# Nanobody mutations at the interface with heme oxygenase (staphylobilin-producing) 2

The target was bacterial heme oxygenase (staphylobilin-producing) 2: MFIAMNRFKIKLGCEQEFIDIWKGRDSYLNEVSGFQSFNLLQGATNEEYTLFSSHAVWESRAAFDAWTKSEAFRKAHANAGSRRDIYLGHPQLECFEAVI

The starting nanobody, numbered sequentially like the target, was: QVQLVESGGGMVQPGGSLRLSCAASGFTFSVYEDSWVRRAPGKGPEWVSTIDAYTGDINYADSVKGRFTISRDNAKNTLYLQMNSLKPEDTALYYCAKLTLTPRPPKDYWGQGTQVTVSS

Modelled complex:
Amino acid sequence: MFIAMNRFKIKLGCEQEFIDIWKGRDSYLNEVSGFQSFNLLQGATNEEYTLFSSHAVWESRAAFDAWTKSEAFRKAHANAGSRRDIYLGHPQLECFEAVI
Amino acid sequence: QVQLVESGGGMVQPGGSLRLSCAASGFTFSVYEDSWVRRAPGKGPEWVSTIDAYTGDINYADSVKGRFTISRDNAKNTLYLQMNSLKPEDTALYYCAKLTLTPRPPKDYWGQGTQVTVSS
């Protein structure tokens, strides 16, 4: 089991707008072998931002790598384009292999 | 503050060559797919070439294979596209992009683009 997480620091007061962006996007994952699940996770809020993370579960590292080369990946990114700046910095990818 | 700036576009005759550059700044410890994407007049985005974030594997659209070469200079934080044997069909605004490796991507990073015009 391989887990890919992208952490986002979202400006205070922009949390619902950020969530709504994800709800309005298509993943095109119905066609992707080895995809298991996706969730958007809301974490703690501090004086500067609210932490969020995408949480994508894959059967293997190889399945994740194959997805990044796929037409489904290209289609999902072709419609990305919000210009509103609700982000502090840029997202940080962290990937994990399950060992238990 | 993150920024991507493309350069190296211009007007060229069919069969000519151009080298595009994309200077990146403000991206620290980041893992993204590096991409060149083009938009011809009146058309949507077409991916041209990518470098996979983890494997370093390089991919090309069928329409440019054998003519275009993507490369990256990590010391200069710069992505390149060498374009040879240019055709009128290659006329487009060329963007570099850093694509977030998540389903349902809420935000990707794009430059402003550099124009390539191939005319006889």

All structures and outcomes below were computed, and no binding was measured.

## The CDR3 loop

R to G at binder position 104 could be called neutral for predicted binding. The arginine had rested against target W22, S27 and F38, whereas the mutant could not be placed reliably, so the contacts did not explain the tolerance. The starting sequence remained the working design.

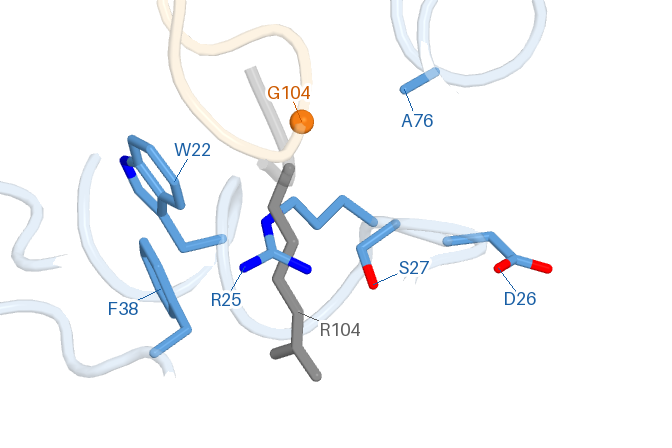
R to G at position 104 near target W22, S27 and F38, with the old side chain in gray, the new residue in orange and the target's residues in blue. These views use one predicted model apiece and draw its polar contacts as dashes; only those that persist from model to model count as bonds in the text.

In the predictions, P to A at position 103 appeared to compromise binding. The proline had nestled among target L29, F38, A56 and W67, and no dependable pose emerged with alanine. Its ring probably both filled this hydrophobic pocket and stiffened the loop. Proline was retained.

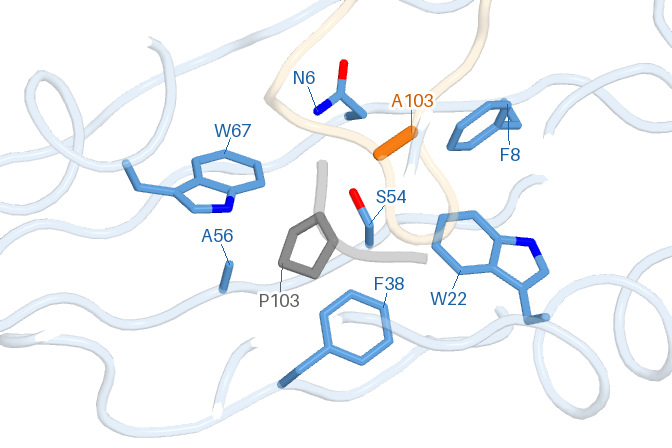
P to A at position 103, laid onto the earlier design's pose, with target F38, A56 and W67.

With T to S at position 100, the modelled complex stayed about as stable as before. Both residues hydrogen-bonded to target H77 through the binder backbone, which suggested that the threonine methyl group contributed little. The mutation was not carried forward.

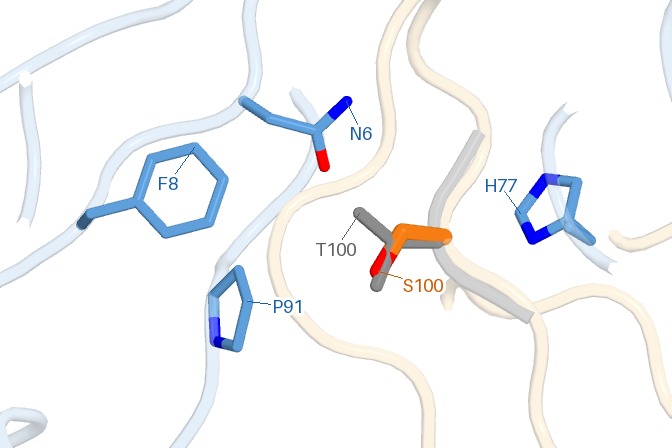
T to S at position 100, with target N6, F8, H77 and P91.

Engineered into the working design, T to L at position 102 loosened predicted binding. Threonine had touched target W22 and formed a hydrogen bond with target S54. Leucine is bulkier and has no hydroxyl, so it may have suited this partly polar site poorly, although its own placement was uncertain. Threonine was kept.

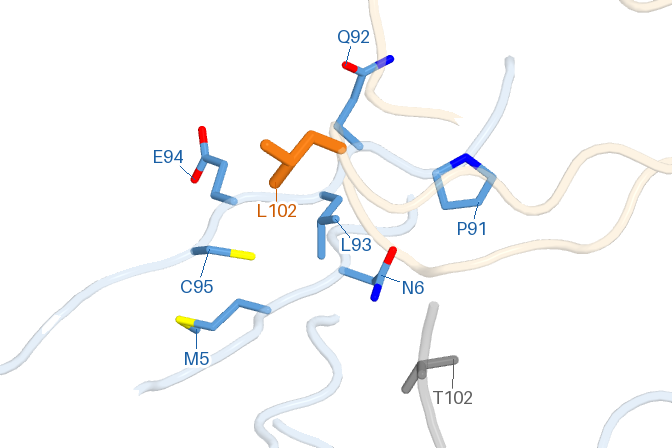
T to L at position 102, laid onto the earlier design's pose, with target N6, P91 and L93.

Set against the working design, the mutant with L to H at position 99 was a weaker predicted binder. Leucine had lain against the rings of target F73 and H77. The mutant gave no trustworthy pose, but a more polar, less pliable imidazole was plausibly a poorer match for that surface. Leucine stayed.

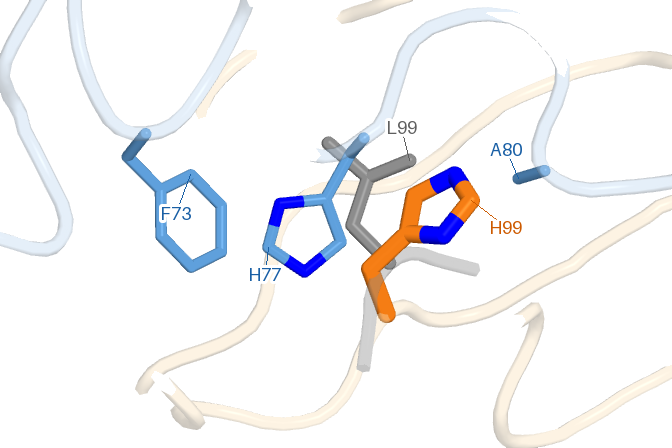
L to H at position 99, with target F73, H77 and A80.

## CDR1 and CDR2

The predicted interaction with the target benefited from Y to F at position 32. Phenylalanine preserved the ring contacts with target H90 and P91 but gave up the tyrosine's hydrogen bonds to H90 and the P91 backbone. Elsewhere, the backbone of binder P106 lost its bond to target Y87. These losses did not explain the gain, though the hydroxyl may have cost more to remove from water than its bonds repaid. This mutant became the working design.

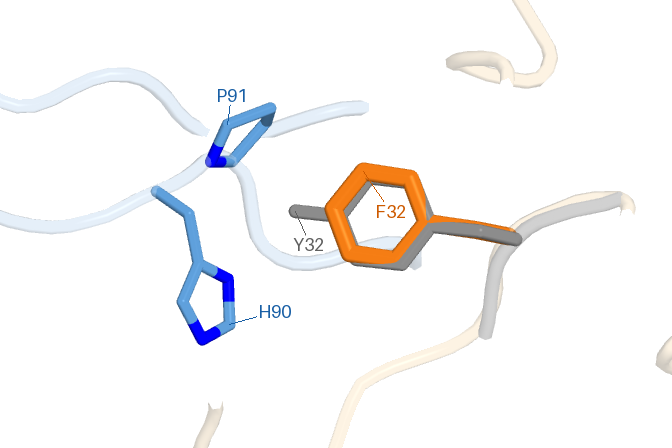
Y to F at position 32, with target H90 and P91.

E to L at position 33 together with D to Q at position 52 could be called a winner for predicted binding. Binder E33, which formed a salt bridge with target R74 in the starting model, by now only grazed target T68 and F73, and leucine settled against F73. Binder D52 had hydrogen-bonded to target T68 but sat close to the negative charge of target D65, whereas glutamine formed a hydrogen bond with D65. Better nonpolar contact, relief of repulsion or both could have been responsible. Both mutations were carried forward.

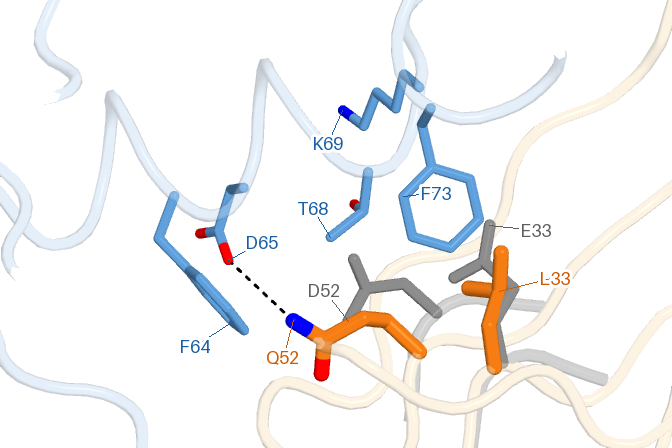
D to Q at position 52 and E to L at position 33, with target D65, T68 and F73.

According to the computation, V to S at position 31 appeared to boost binding. Valine had contacted target L93. Serine kept that contact, reached target Q92 and added a hydrogen bond to the L93 backbone. A small hydroxyl-bearing side chain probably suited this strand because it could engage main-chain polar groups as valine could not. Serine joined the working design.

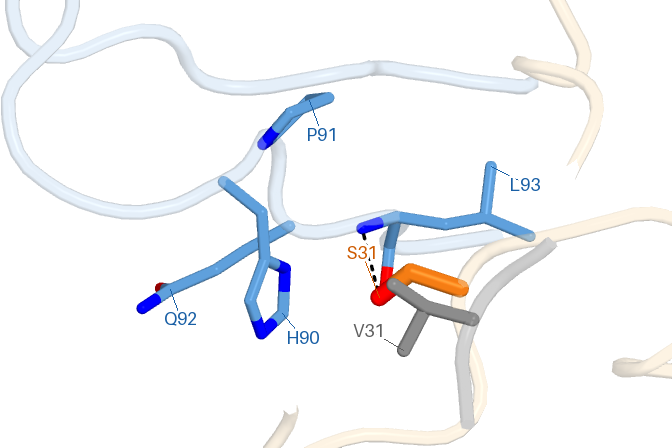
V to S at position 31, with target Q92 and L93.

After Y to H at position 54, the complex was predicted to hold about as well as before. In the working design, tyrosine lay against target F2, R61 and C95. Histidine contacted target L93 and C95, and the backbone of binder G26 gained a hydrogen bond to target H90. One set of contacts seemed to substitute for the other, and tyrosine was retained.

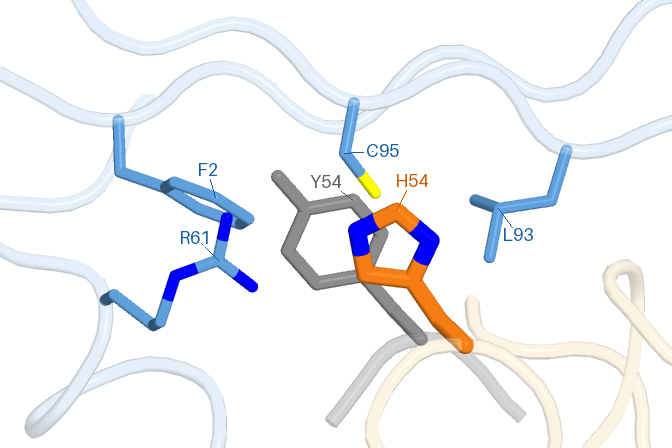
Y to H at position 54, with target F2, R61, L93 and C95.

## Position 57 and the middle of CDR3

Introduced together into the working design, D to S at position 57 and T to S at position 102 preserved predicted binding. Binder D57 had formed a salt bridge with target K69 while lying near the like-charged target D65. Serine replaced both interactions with a hydrogen bond to D65, and binder T55 also came into contact with that residue. At position 102, serine maintained the contact with target W22 and the hydrogen bond to target S54, consistent with a site suited to a small hydroxyl-bearing residue. Gains and losses may have cancelled, and the pair was not adopted.

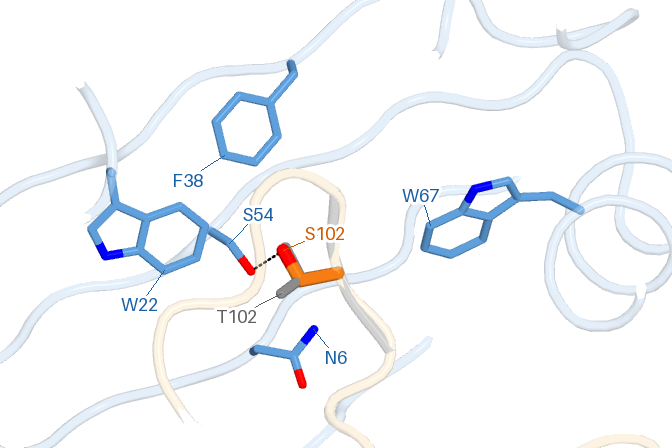
T to S at position 102, with target W22 and S54.

Compared with the working design, the mutant with P to G at position 103 was a far weaker predicted binder. Where proline had fitted among target L29, F38, A56 and W67, glycine only brushed target L29, W67 and R74. Binder L99 also lost contact with target H77, and binder Y54 exchanged target F2 and R61 for L93. An emptied pocket and a more flexible loop probably both contributed. Proline stayed.

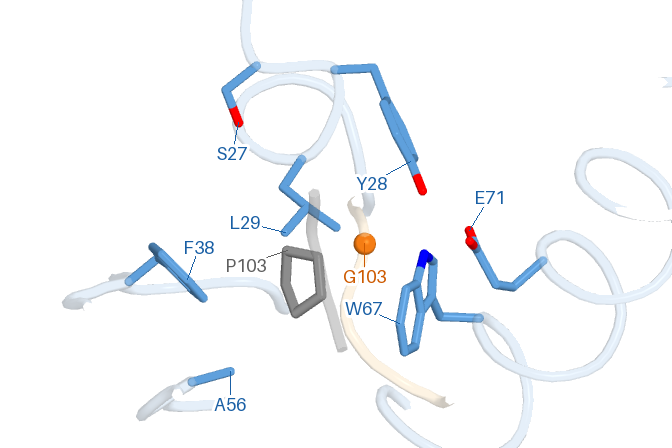
P to G at position 103, with target L29, F38, A56 and W67.

The modelled interaction suffered greatly from T to Y at position 100 combined with T to Y at position 102. Binder T100 had made a backbone hydrogen bond to target H77, and binder T102 had engaged target W22 and S54. The mutant's binding geometry could not be established. Two large rings may have overcrowded the loop's site, in line with the earlier leucine result at position 102, but their effects could not be separated. Both threonines were kept.

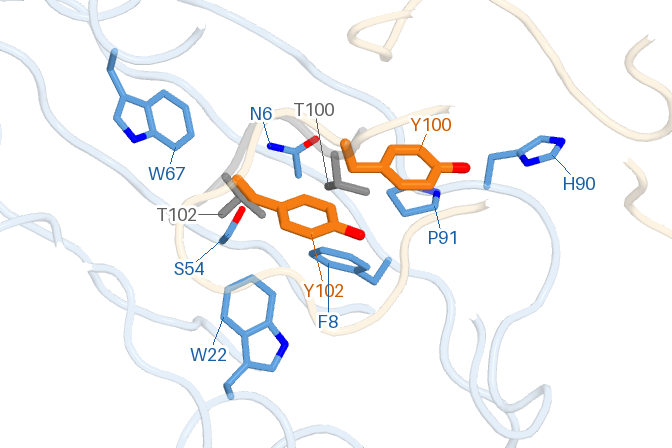
T to Y at positions 100 and 102, with target N6, F8, W22 and S54.

## Contacts across the three loops

F to Y at position 29 together with D to S at position 57 counted as a winner for predicted binding. Binder F29 had made only glancing contact with target H90, whereas tyrosine rested against target Q92. Binder S57 this time hydrogen-bonded to both target D65 and K69, keeping a link to the lysine without placing a negative charge beside the aspartate. Binder T55 again gained contact with target D65.

The same serine had appeared in a neutral pair, but with a different partner mutation and different bonds, so neither mutation could be credited alone. Both entered the working design.

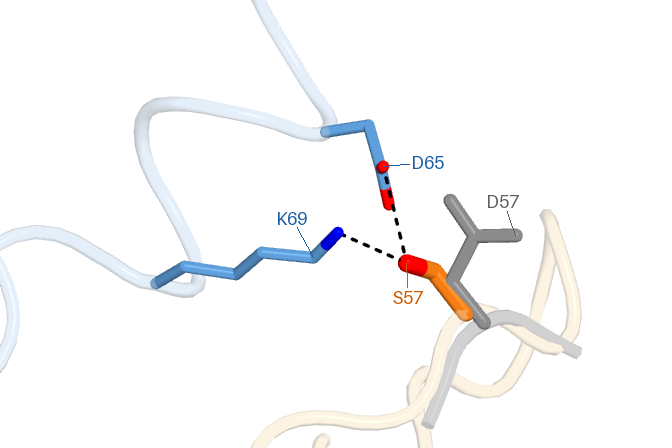
D to S at position 57, with target D65 and K69.

In the models, L to K at position 33 with K to L at position 107 appeared to compromise binding severely. Binder K33 still touched target F73 and added a hydrogen bond to the backbone of target T68. Binder L107 kept the contact with target Y87 and added one with target S82. Elsewhere, binder T55 lost target R61 and binder R104 lost target F38. The local contacts did not account for so large a decline, although partly burying a charge beside target F73 was one possible cost. Neither mutation was kept.

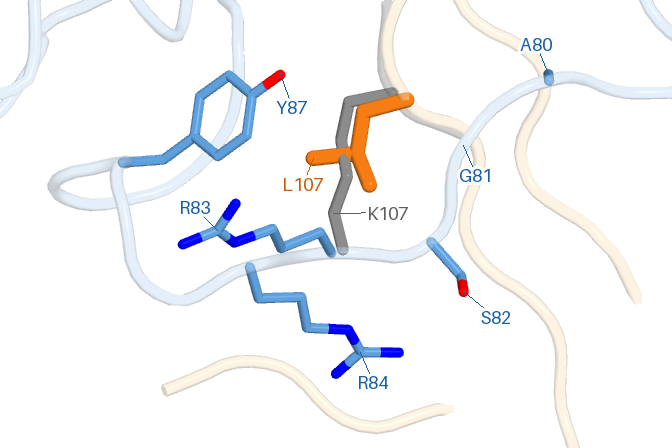
K to L at position 107, with target S82 and Y87.

Owing to P to A at position 103, now made in the updated working design, the predicted complex weakened greatly. Of the proline's partners, target L29, F38, A56 and W67, alanine retained only L29, and its backbone hydrogen-bonded to target R74. The nanobody shifted on the target: binder L33 moved from target F73 to T68 and A72, and binder V37 met target A76. Binder W47 lost target R74, and binder Q52 lost its bond to target D65. This rearrangement suggested that the proline helped to anchor the whole pose, and it was retained.

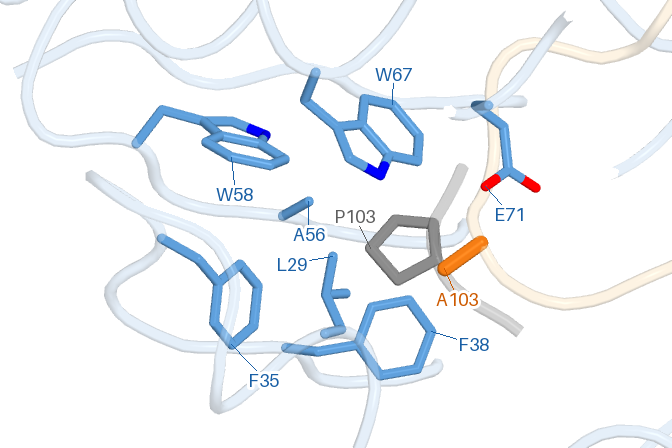
P to A at position 103, with target L29, F38, A56 and W67.

Built into the working design, T to I at position 55 and L to F at position 101 sharply loosened predicted binding. Isoleucine stayed against target R61 and D65 but lacked the threonine's hydrogen bond to D65. Phenylalanine kept the leucine's backbone bond to target N6 and its contacts with target F64, T68 and L93, but lost target F73.

Binder Q52 also parted from target D65 and T68, and binder T102 lost its bond to target S54, while binder R104 gained one to the backbone of target W22. The missing hydroxyl, the larger ring or both may have disturbed the surrounding polar contacts. The pair was not carried forward.

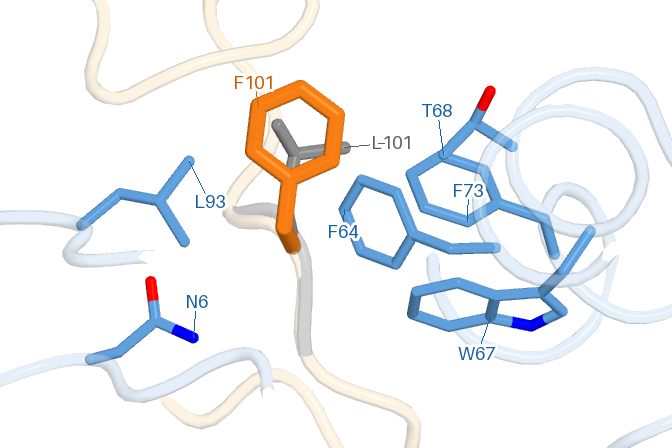
L to F at position 101, with target N6, F64, T68, F73 and L93.

Set against the working design, the mutant with Q to N at position 52 and R to Q at position 104 was a roughly equivalent predicted binder. Asparagine kept the hydrogen bond to target D65 but no longer reached target T68. Binder Q104 lay against target W22, S27 and F38, as arginine had, and replaced a packing contact with target R25 by a hydrogen bond to its backbone. Binder L33 and T55 gained contacts with target T68 and F64, respectively. Either amide seemed adequate at position 52, and the charge at position 104 seemed dispensable, as with the glycine mutant. The working design was unchanged.

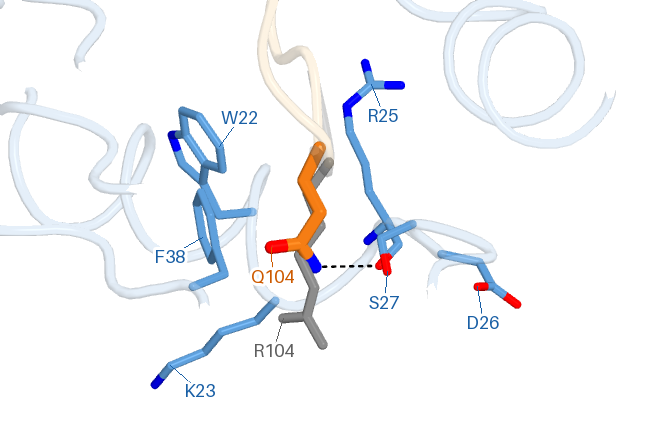
R to Q at position 104, with target W22, R25, S27 and F38.

## The whole interface

The best design overall carried F to Y at position 29, V to S at 31, Y to F at 32, E to L at 33, D to Q at 52 and D to S at 57. It was predicted to bind far better than the starting nanobody, and its interface was modelled with confidence.

Its sequence was: QVQLVESGGGMVQPGGSLRLSCAASGFTYSSFLDSWVRRAPGKGPEWVSTIQAYTGSINYADSVKGRFTISRDNAKNTLYLQMNSLKPEDTALYYCAKLTLTPRPPKDYWGQGTQVTVSS

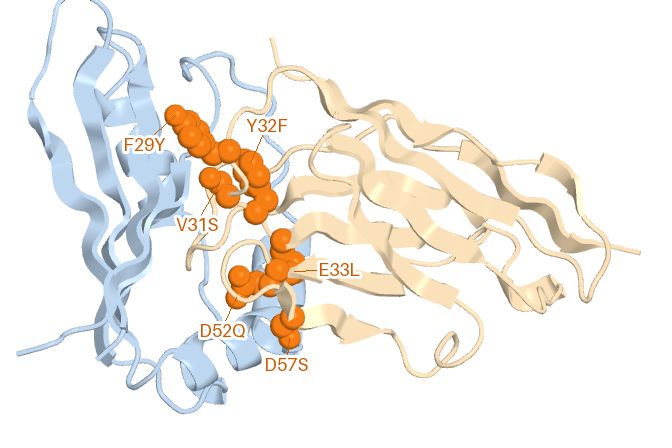
The whole final complex, with the target in pale blue, the binder in pale orange and the side chains that differ from the start as orange spheres.

The predictions favored leaving the core of CDR3 intact. The clearest preference was for proline at binder position 103, in the pocket formed by target L29, F38, A56 and W67. They also favored leucine at position 99 against target F73 and H77, and a small hydroxyl-bearing residue at position 102 beside target S54. Support for binder L101 and T55 rested on a double mutant, while positions 100 and 104 tolerated the smaller residues tried.

In CDR1, the models favored serine at position 31 to bond with the backbone of target L93, and phenylalanine at position 32 against target H90 and P91. Paired mutations further supported tyrosine at position 29 near target Q92, leucine at position 33 on target F73, and uncharged hydrogen-bonding residues at CDR2 positions 52 and 57, facing the target helix that bears D65 and K69.

The predictions argued against shrinking binder P103, enlarging binder T102 or placing histidine at position 99. Less directly, they disfavored a charged binder residue beside target F73 and acidic binder side chains near target D65.